# Changing a minibinder against a Suessiales NYN domain-containing protein

The target is an NYN domain-containing protein from Suessiales.

Target sequence: MAKRCTLLMDSDVHGPPSWPVALEVVRSEGSLVSASIFIAEGTGFTMDTDWGKRLQELGIEPKVVPAKEASIELCAEAMRLVMEEDVNVVCLAVKEDDFATLSQKLRTAGNTAGKQFSILEIGSLGDS

Starting binder sequence: SREEQRKYKEDVLMLYRAVRVLLRLRGRHDAAAKIQALIRRVRAIEDLAEIIRVVEEAFPEQSPETRRIMGEELRRIIRRAREVLAADQ

This is the structural model for those sequences.
Amino acid sequence: MAKRCTLLMDSDVHGPPSWPVALEVVRSEGSLVSASIFIAEGTGFTMDTDWGKRLQELGIEPKVVPAKEASIELCAEAMRLVMEEDVNVVCLAVKEDDFATLSQKLRTAGNTAGKQFSILEIGSLGDS
Amino acid sequence: SREEQRKYKEDVLMLYRAVRVLLRLRGRHDAAAKIQALIRRVRAIEDLAEIIRVVEEAFPEQSPETRRIMGEELRRIIRRAREVLAADQ
Repeated sequence: MAKRCTLLMDSDVHGPPSWPVALEVVRSEGSLVSASIFIAEGTGFTMDTDWGKRLQELGIEPKVVPAKEASIELCAEAMRLVMEEDVNVVCLAVKEDDFATLSQKLRTAGNTAGKQFSILEIGSLGDS
Repeated sequence: SREEQRKYKEDVLMLYRAVRVLLRLRGRHDAAAKIQALIRRVRAIEDLAEIIRVVEEAFPEQSPETRRIMGEELRRIIRRAREVLAADQ
């Protein structure tokens, strides 16, 4: 079965220089079904900002969310893609401290839904 | 400003770190090690003009694959970094 991948990014970890490379990482894994970045309300983001223009160029969908609800919204979008778009690889560009928690939430949701998918960490950019 | 200059240092480092991840995933460990050395070198430099010099001198020494992955975005960062230096007379 072909790998059908989604990229889900936390805007706190990955600024514009990393976006095109993160997309290339995902495309190395399989077909890119979608790419989204979760942006907190109140940051000044609009589609007319430099960020909005760059995201449009790269085909990354901005999702503006309440500040403390980003992980809930990310998990909801991941499961929608798994259930509705046959995504089988979820690529996370998130903080290292958040990756374990998000992965566990996604695995729990997948087990409840009877869906098998894998999770790839992109945001672990360690300083070694 | 010094704050703007630090932004472009961090942009170079962010790009290099992302490129290192991709190279490792593709099994290009020698190329990833070259980028790791650049990350260490750039991190130790505070002067943006020197960072630009180091980055530009290092670019042709990277593998063709590495140059393809990062070239466009690196040029965007360097162009903007030069604009900041010109403005910070």

All structures and binding effects here are model predictions, and experiments might show something different.

## Trial 1: R17N/R20Y/I77M

The predicted effect of R17N/R20Y/I77M on binding is strongly detrimental. In the starting binder's first helix, R17 lies against target L125 and forms a salt bridge with target D127, while R20 hydrogen-bonds to the backbone of target G126. Binder I77, in helix 4, touches target P17. The variant cannot be placed reliably on the target, perhaps because it gives up two long, positive hydrogen-bond donors. The starting design remains the current lead.

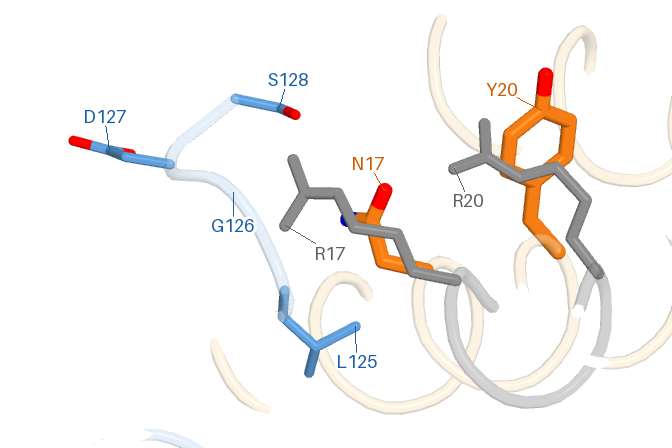
R17N/R20Y near target L125, G126, D127 and S128, with old side chains gray, new ones orange and target residues blue. Here and below, any dashes link polar atoms that lie close in one sampled model; the description keeps to bonds found in a majority of the models.

## Trial 2: R26M/Q36I

On the model's reading, R26M/Q36I is a large loss for binding. Binder R26, in helix 1, pairs with the charge of target E24 and hydrogen-bonds to target S28. Binder Q36, in helix 2, bonds to the backbone of target S128. Neither hydrophobic replacement can make these polar interactions, and neither keeps a consistent contact. Both are dropped.

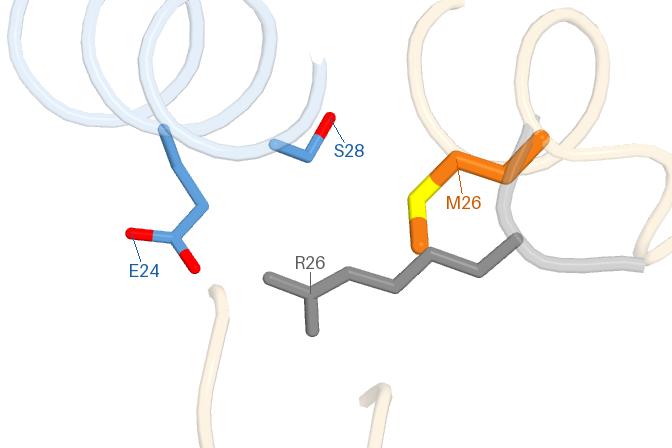
R26M beside target E24 and S28.

## Trial 3: R17K/I35L

For R17K/I35L, the prediction is improved binding relative to the current lead. Lysine keeps the positive charge at binder position 17 and still rests against target L125, although the salt bridge to target D127 is absent in this model. Binder position 35, in helix 2, has no lasting target contact before or after, and binder I69 loses touch with target V21. The contacts do not explain the gain. Both changes carry forward.

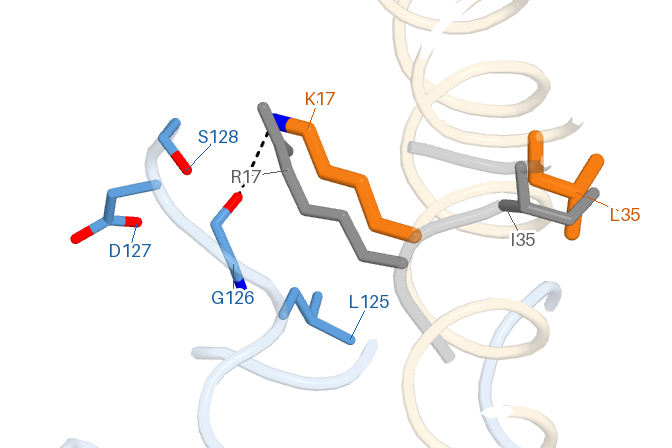
R17K/I35L with target L125, G126, D127 and S128.

## Trial 4: D11I

Under D11I, predicted affinity for the target falls sharply. Binder D11, in helix 1, sits against target P17. A hydrophobic residue might seem a good partner for a proline ring, yet the variant has no dependable binding position. The site may need a polar side chain, or may lack room for branching near the backbone. The lead keeps D11.

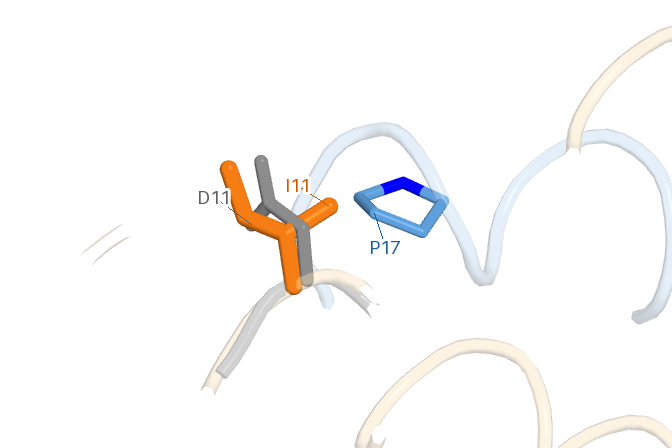
D11I beside target P17, with the variant laid onto the earlier design's pose.

## Trial 5: M14F/A18G

The binder is changed by M14F/A18G, and severe impairment of binding is predicted. In helix 1, binder M14 fits against target G15, P17 and S18, and binder A18 meets target S18 and V21. With the changes, the model finds no convincing arrangement. Phenylalanine is bulkier and stiffer than methionine, while glycine removes a contacting methyl group and tends to loosen helices. Either could be responsible, and neither is kept.

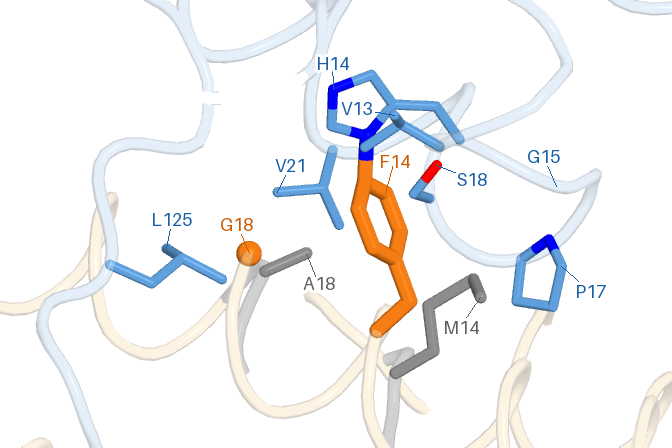
M14F/A18G among target G15, P17, S18 and V21.

## Trial 6: R20H/E73Q

Relative to the current lead, R20H/E73Q is predicted to make a far poorer binder. Binder E73, in helix 4, lies against target P17 and P20 and forms a salt bridge with target R54. Uncharged glutamine keeps only the P17 contact. Binder H20 settles against target L125, and new contacts form nearby, but binder M14 leaves target G15, P17 and S18. These gains apparently cannot offset the losses, and the lead stands.

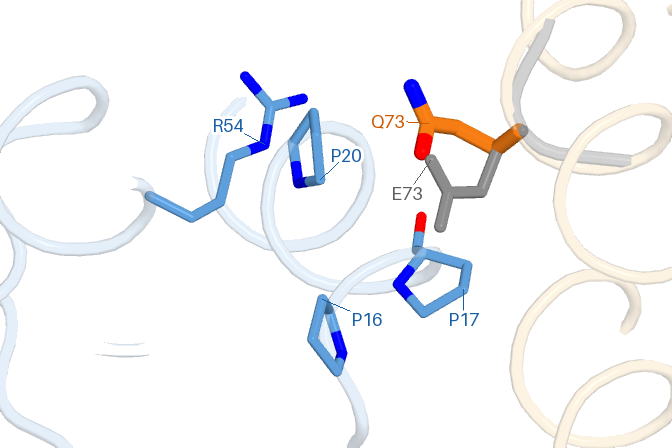
E73Q near target P17, P20 and R54, with the old binder laid onto the new pose.

## Trial 7: A18I/L22K/R26I

The computed effect of A18I/L22K/R26I on binding is highly unfavorable. Along binder helix 1, A18I adds bulk against target S18 and V21, L22K puts a charge where leucine meets target V21, E24 and V25, and R26I removes the polar partner of target E24 and S28. The variant's placement is too uncertain to separate these possible causes. All three are discarded.

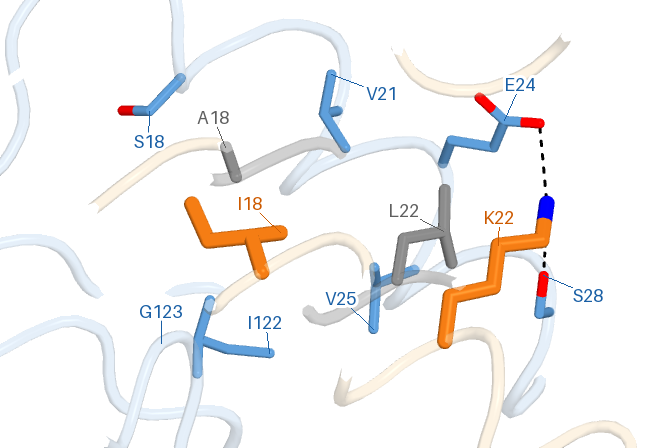
A18I/L22K facing target S18, V21, E24 and V25.

## Trial 8: V19F/R26Q/E73W

As modelled, V19F/R26Q/E73W is a heavy loss for binding. Binder V19, in helix 1, touches target V21, where a phenyl ring may be too large. The other changes remove the charges that pair with target E24 and R54. No trustworthy complex emerges, so crowding and lost salt bridges are only plausible explanations. The lead is unchanged.

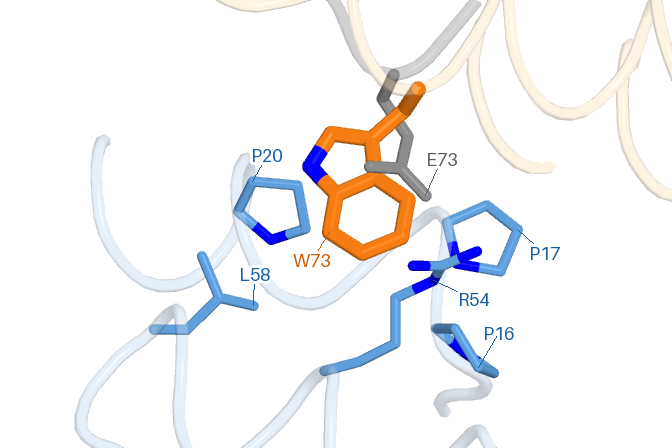
E73W near target P17, P20, R54 and L58.

## Trial 9: D11Y/R43H/R76W

For D11Y/R43H/R76W, the prediction is much weaker binding than the current lead's. The binder shifts on the target. Its position 11 moves from target P17 to G15, and its W76 takes up P17, whereas R76, in helix 4, sits near the like charge of target R54. Binder H43, in helix 2, only grazes target L125. Binder M14 loses target G15, P17 and S18, which suggests that the new aromatic contacts displace a better arrangement. None is kept.

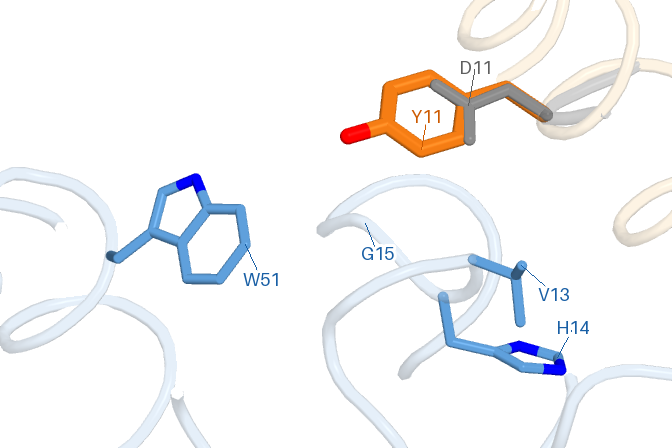
D11Y near target V13, H14, G15 and W51, with the old binder laid onto the new pose.

## Trial 10: M14F

Under M14F alone, expected affinity drops steeply. The model can no longer settle the binder on the target, so this change is damaging even without A18G. Flexible methionine probably follows the surface of target G15, P17 and S18 in a way that a rigid ring cannot. M14 stays.

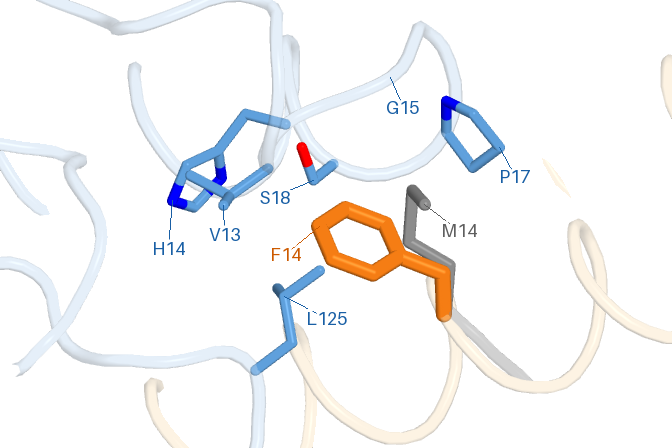
M14F near target G15, P17 and S18, with the variant laid onto the earlier design's pose.

## Trial 11: K7R/L22A/E57A

The binder is changed by K7R/L22A/E57A, and a large enhancement of binding is predicted. Binder positions 7, in helix 1, and 57, in helix 3, make no persistent target contact in either form. Binder L22 presses on target V21, E24 and V25, whereas alanine only brushes the two valines.

Elsewhere, binder R68 gains a salt bridge with target E24, while binder L15 and L25 loosen their contacts and binder R26 loses its bond to target S28. The smaller side chain may give R68 room to approach, but no change is tested alone. All three enter the current lead.

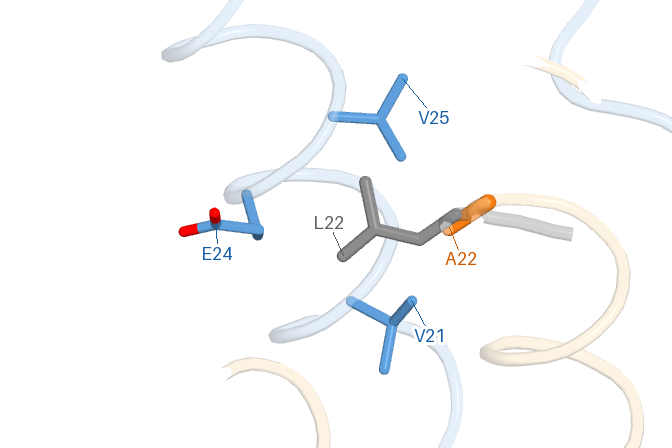
L22A opposite target V21, E24 and V25.

## Trial 12: L15I/I39L/R76I

Relative to the current lead, L15I/I39L/R76I gives a much poorer predicted binder. Binder L15, in helix 1, lightly touches target P17 and V21, and binder I39, in helix 2, skims target S128. Binder R76 lies against target R54 and, in this lead, forms a salt bridge with target E57. The variant lacks a reliable placement. Losing that bridge may matter, as may adding two β-branched residues to helices. The changes are dropped.

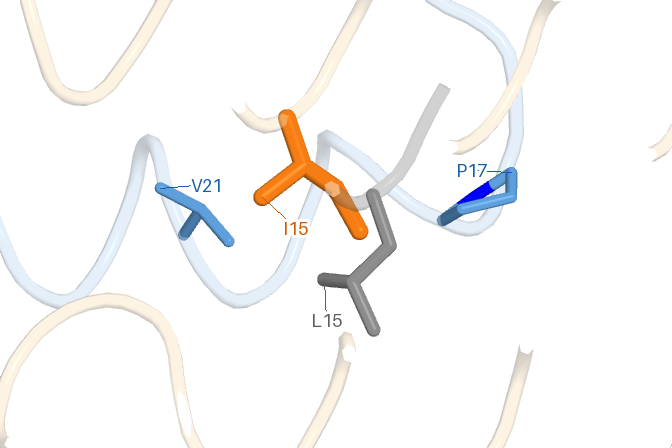
L15I beside target P17 and V21.

## Trial 13: A18L/L25V/E73L

The modelled effect of A18L/L25V/E73L on binding is severely detrimental. Leucine enlarges binder position 18 against target S18 and V21, and at binder position 73 it cannot pair with target R54. Binder L25, in helix 1, has only glancing contacts to lose. No well-defined complex results. Crowding or the missing charge could explain this, and the lead stands.

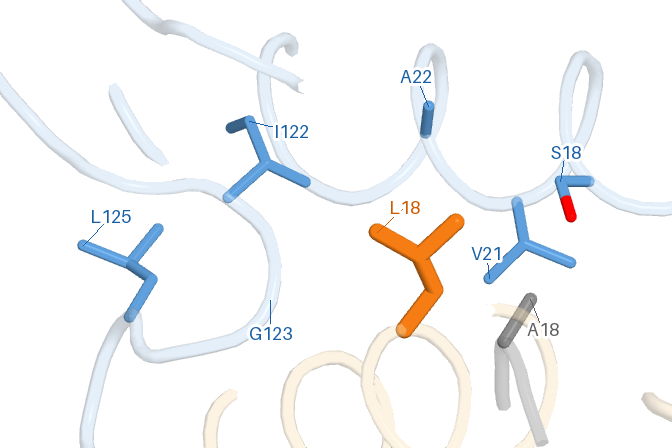
A18L among target S18, V21, I122 and L125.

## Trial 14: M14Q/V21N/R43E

By prediction, M14Q/V21N/R43E is a major loss for binding. Binder Q14 touches target P17 and L125 but lacks methionine's contacts with target G15 and S18. R43E reverses a charge and loses target S128, and the binder's R26 and R76 lose their salt bridges. In helix 1, binder N21 keeps valine's contact with target G123 and adds a hydrogen bond to the backbone of target S124. Any benefit from that bond seems outweighed, and nothing carries forward.

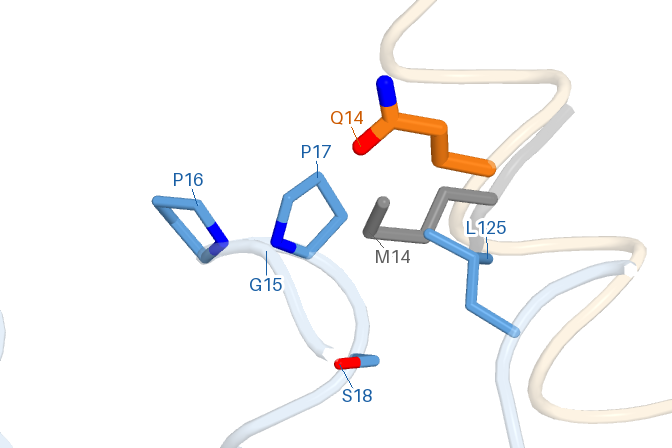
M14Q near target G15, P17, S18 and L125.

## Trial 15: K17Y/R20K/R43L

For K17Y/R20K/R43L, computed binding is greatly weakened relative to the current lead. All three binder positions face the target's terminal loop: K17 meets L125, R20 grazes D127 and R43 touches S128. The variant's position on the target is unresolved. Removing two positive charges near an acidic loop is a possible cause. The lead is retained.

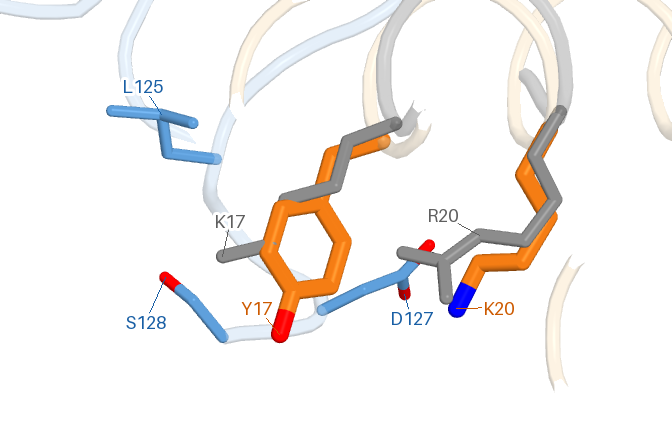
K17Y/R20K with target L125, D127 and S128.

## Trial 16: V21D

Under V21D, predicted affinity for the target goes up. Aspartate preserves the contact of binder position 21 with target G123 and adds a hydrogen bond to the backbone of target L125, which valine's side chain cannot make. Binder M14, K17 and L25 also gain contacts with target L125, G126 and L120, respectively. The carboxylate probably helps hold the loop against helix 1. V21D joins the current lead.

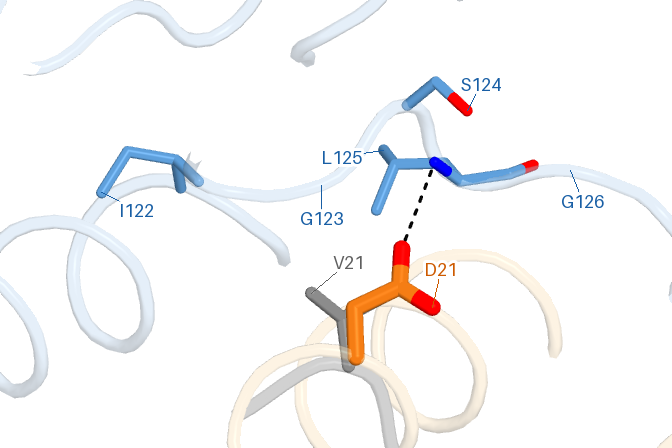
V21D beside the target stretch from I122 to G126.

## Trial 17: E73M

The binder is changed by E73M, and what follows is a large predicted impairment of binding. Methionine could in principle cover target P17 and P20, but it cannot replace the salt bridge to target R54, and no credible complex is found. This single change suggests that the charge matters, consistent with the earlier variants containing glutamine, tryptophan or leucine here. E73 stays.

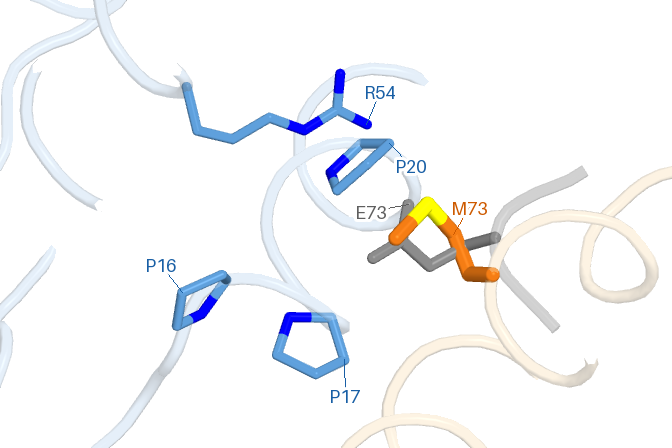
E73M near target P16, P17, P20 and R54.

## Trial 18: M14H/L15Y/R76D

Relative to the current lead, M14H/L15Y/R76D is expected to make a far poorer binder. Rings replace binder M14, which contacts target G15, P17, S18 and L125, and binder L15, which skirts target P17 and V21. R76D removes a like-charge pairing with target R54, yet the variant cannot be positioned with confidence. Disruption at binder position 14 may mask any benefit. All three are rejected.

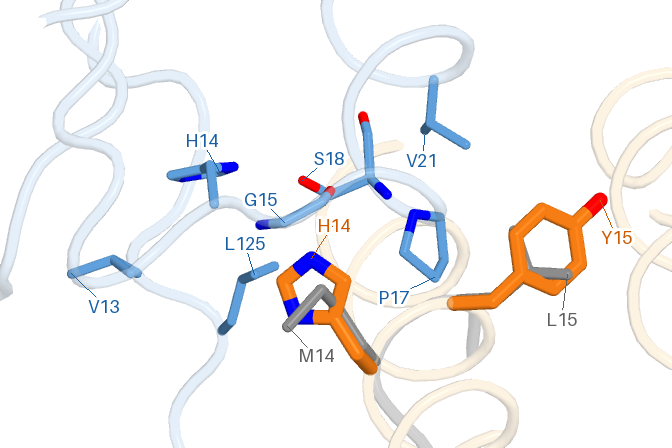
M14H/L15Y near target G15, P17, S18 and V21, with the variant laid onto the earlier design's pose.

## Trial 19: D11N

The predicted effect of D11N on binding is about neutral. Asparagine keeps the contact with target P17, while binder R26 regains its bond to target S28 and binder I69 meets target E24. Together with D11I, this suggests that shape or polarity matters more here than charge. The lead keeps D11.

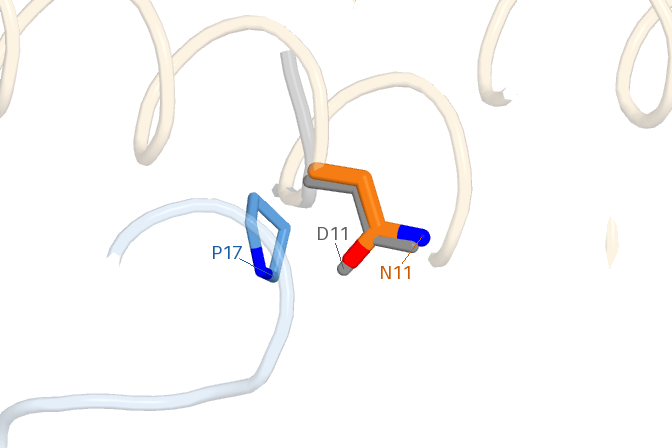
D11N beside target P17.

## The final design: K7R/R17K/V21D/L22A/I35L/E57A

The best design is the lead from trial 16, which also carries the changes from trials 3 and 11. It is predicted to bind far better than the starting design, and its interface is modelled with confidence.

Final binder sequence: SREEQRRYKEDVLMLYKAVRDALRLRGRHDAAAKLQALIRRVRAIEDLAEIIRVVEAAFPEQSPETRRIMGEELRRIIRRAREVLAADQ

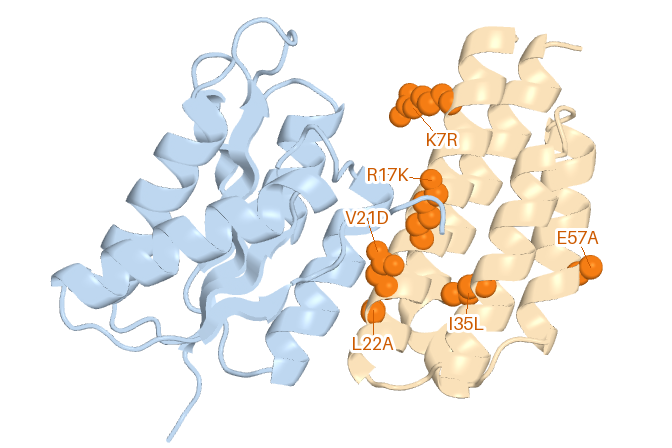
The final complex, with the target pale blue, the binder pale orange and side chains that differ from the start shown as orange spheres.

The predictions favor a binder whose helices 1 and 4 fit closely around target P17, S18 and V21. That means flexible methionine at binder position 14, a small polar residue such as aspartate or asparagine at 11, and glutamate at 73 to pair with target R54. Alanine at 18, valine at 19 and arginine at 26, the partner of target E24, also appear worth keeping, although they are changed only in combinations. Alanine at 22 belongs to the most favorable set of changes, but its own share is unknown.

Along the target's terminal loop, the predictions favor polar partners. Binder D21 bonds to the backbone of target L125, and binder R20, R24 and Q36 bond to the backbone farther along. In the final model, binder K17 and R43 both pair with target D127.

The clearest changes to avoid are phenylalanine at binder position 14, isoleucine at 11 and loss of the acid at 73. With less certainty, the predictions also disfavor added bulk at binder position 18 and the removal of positive charges facing target E24 and D127.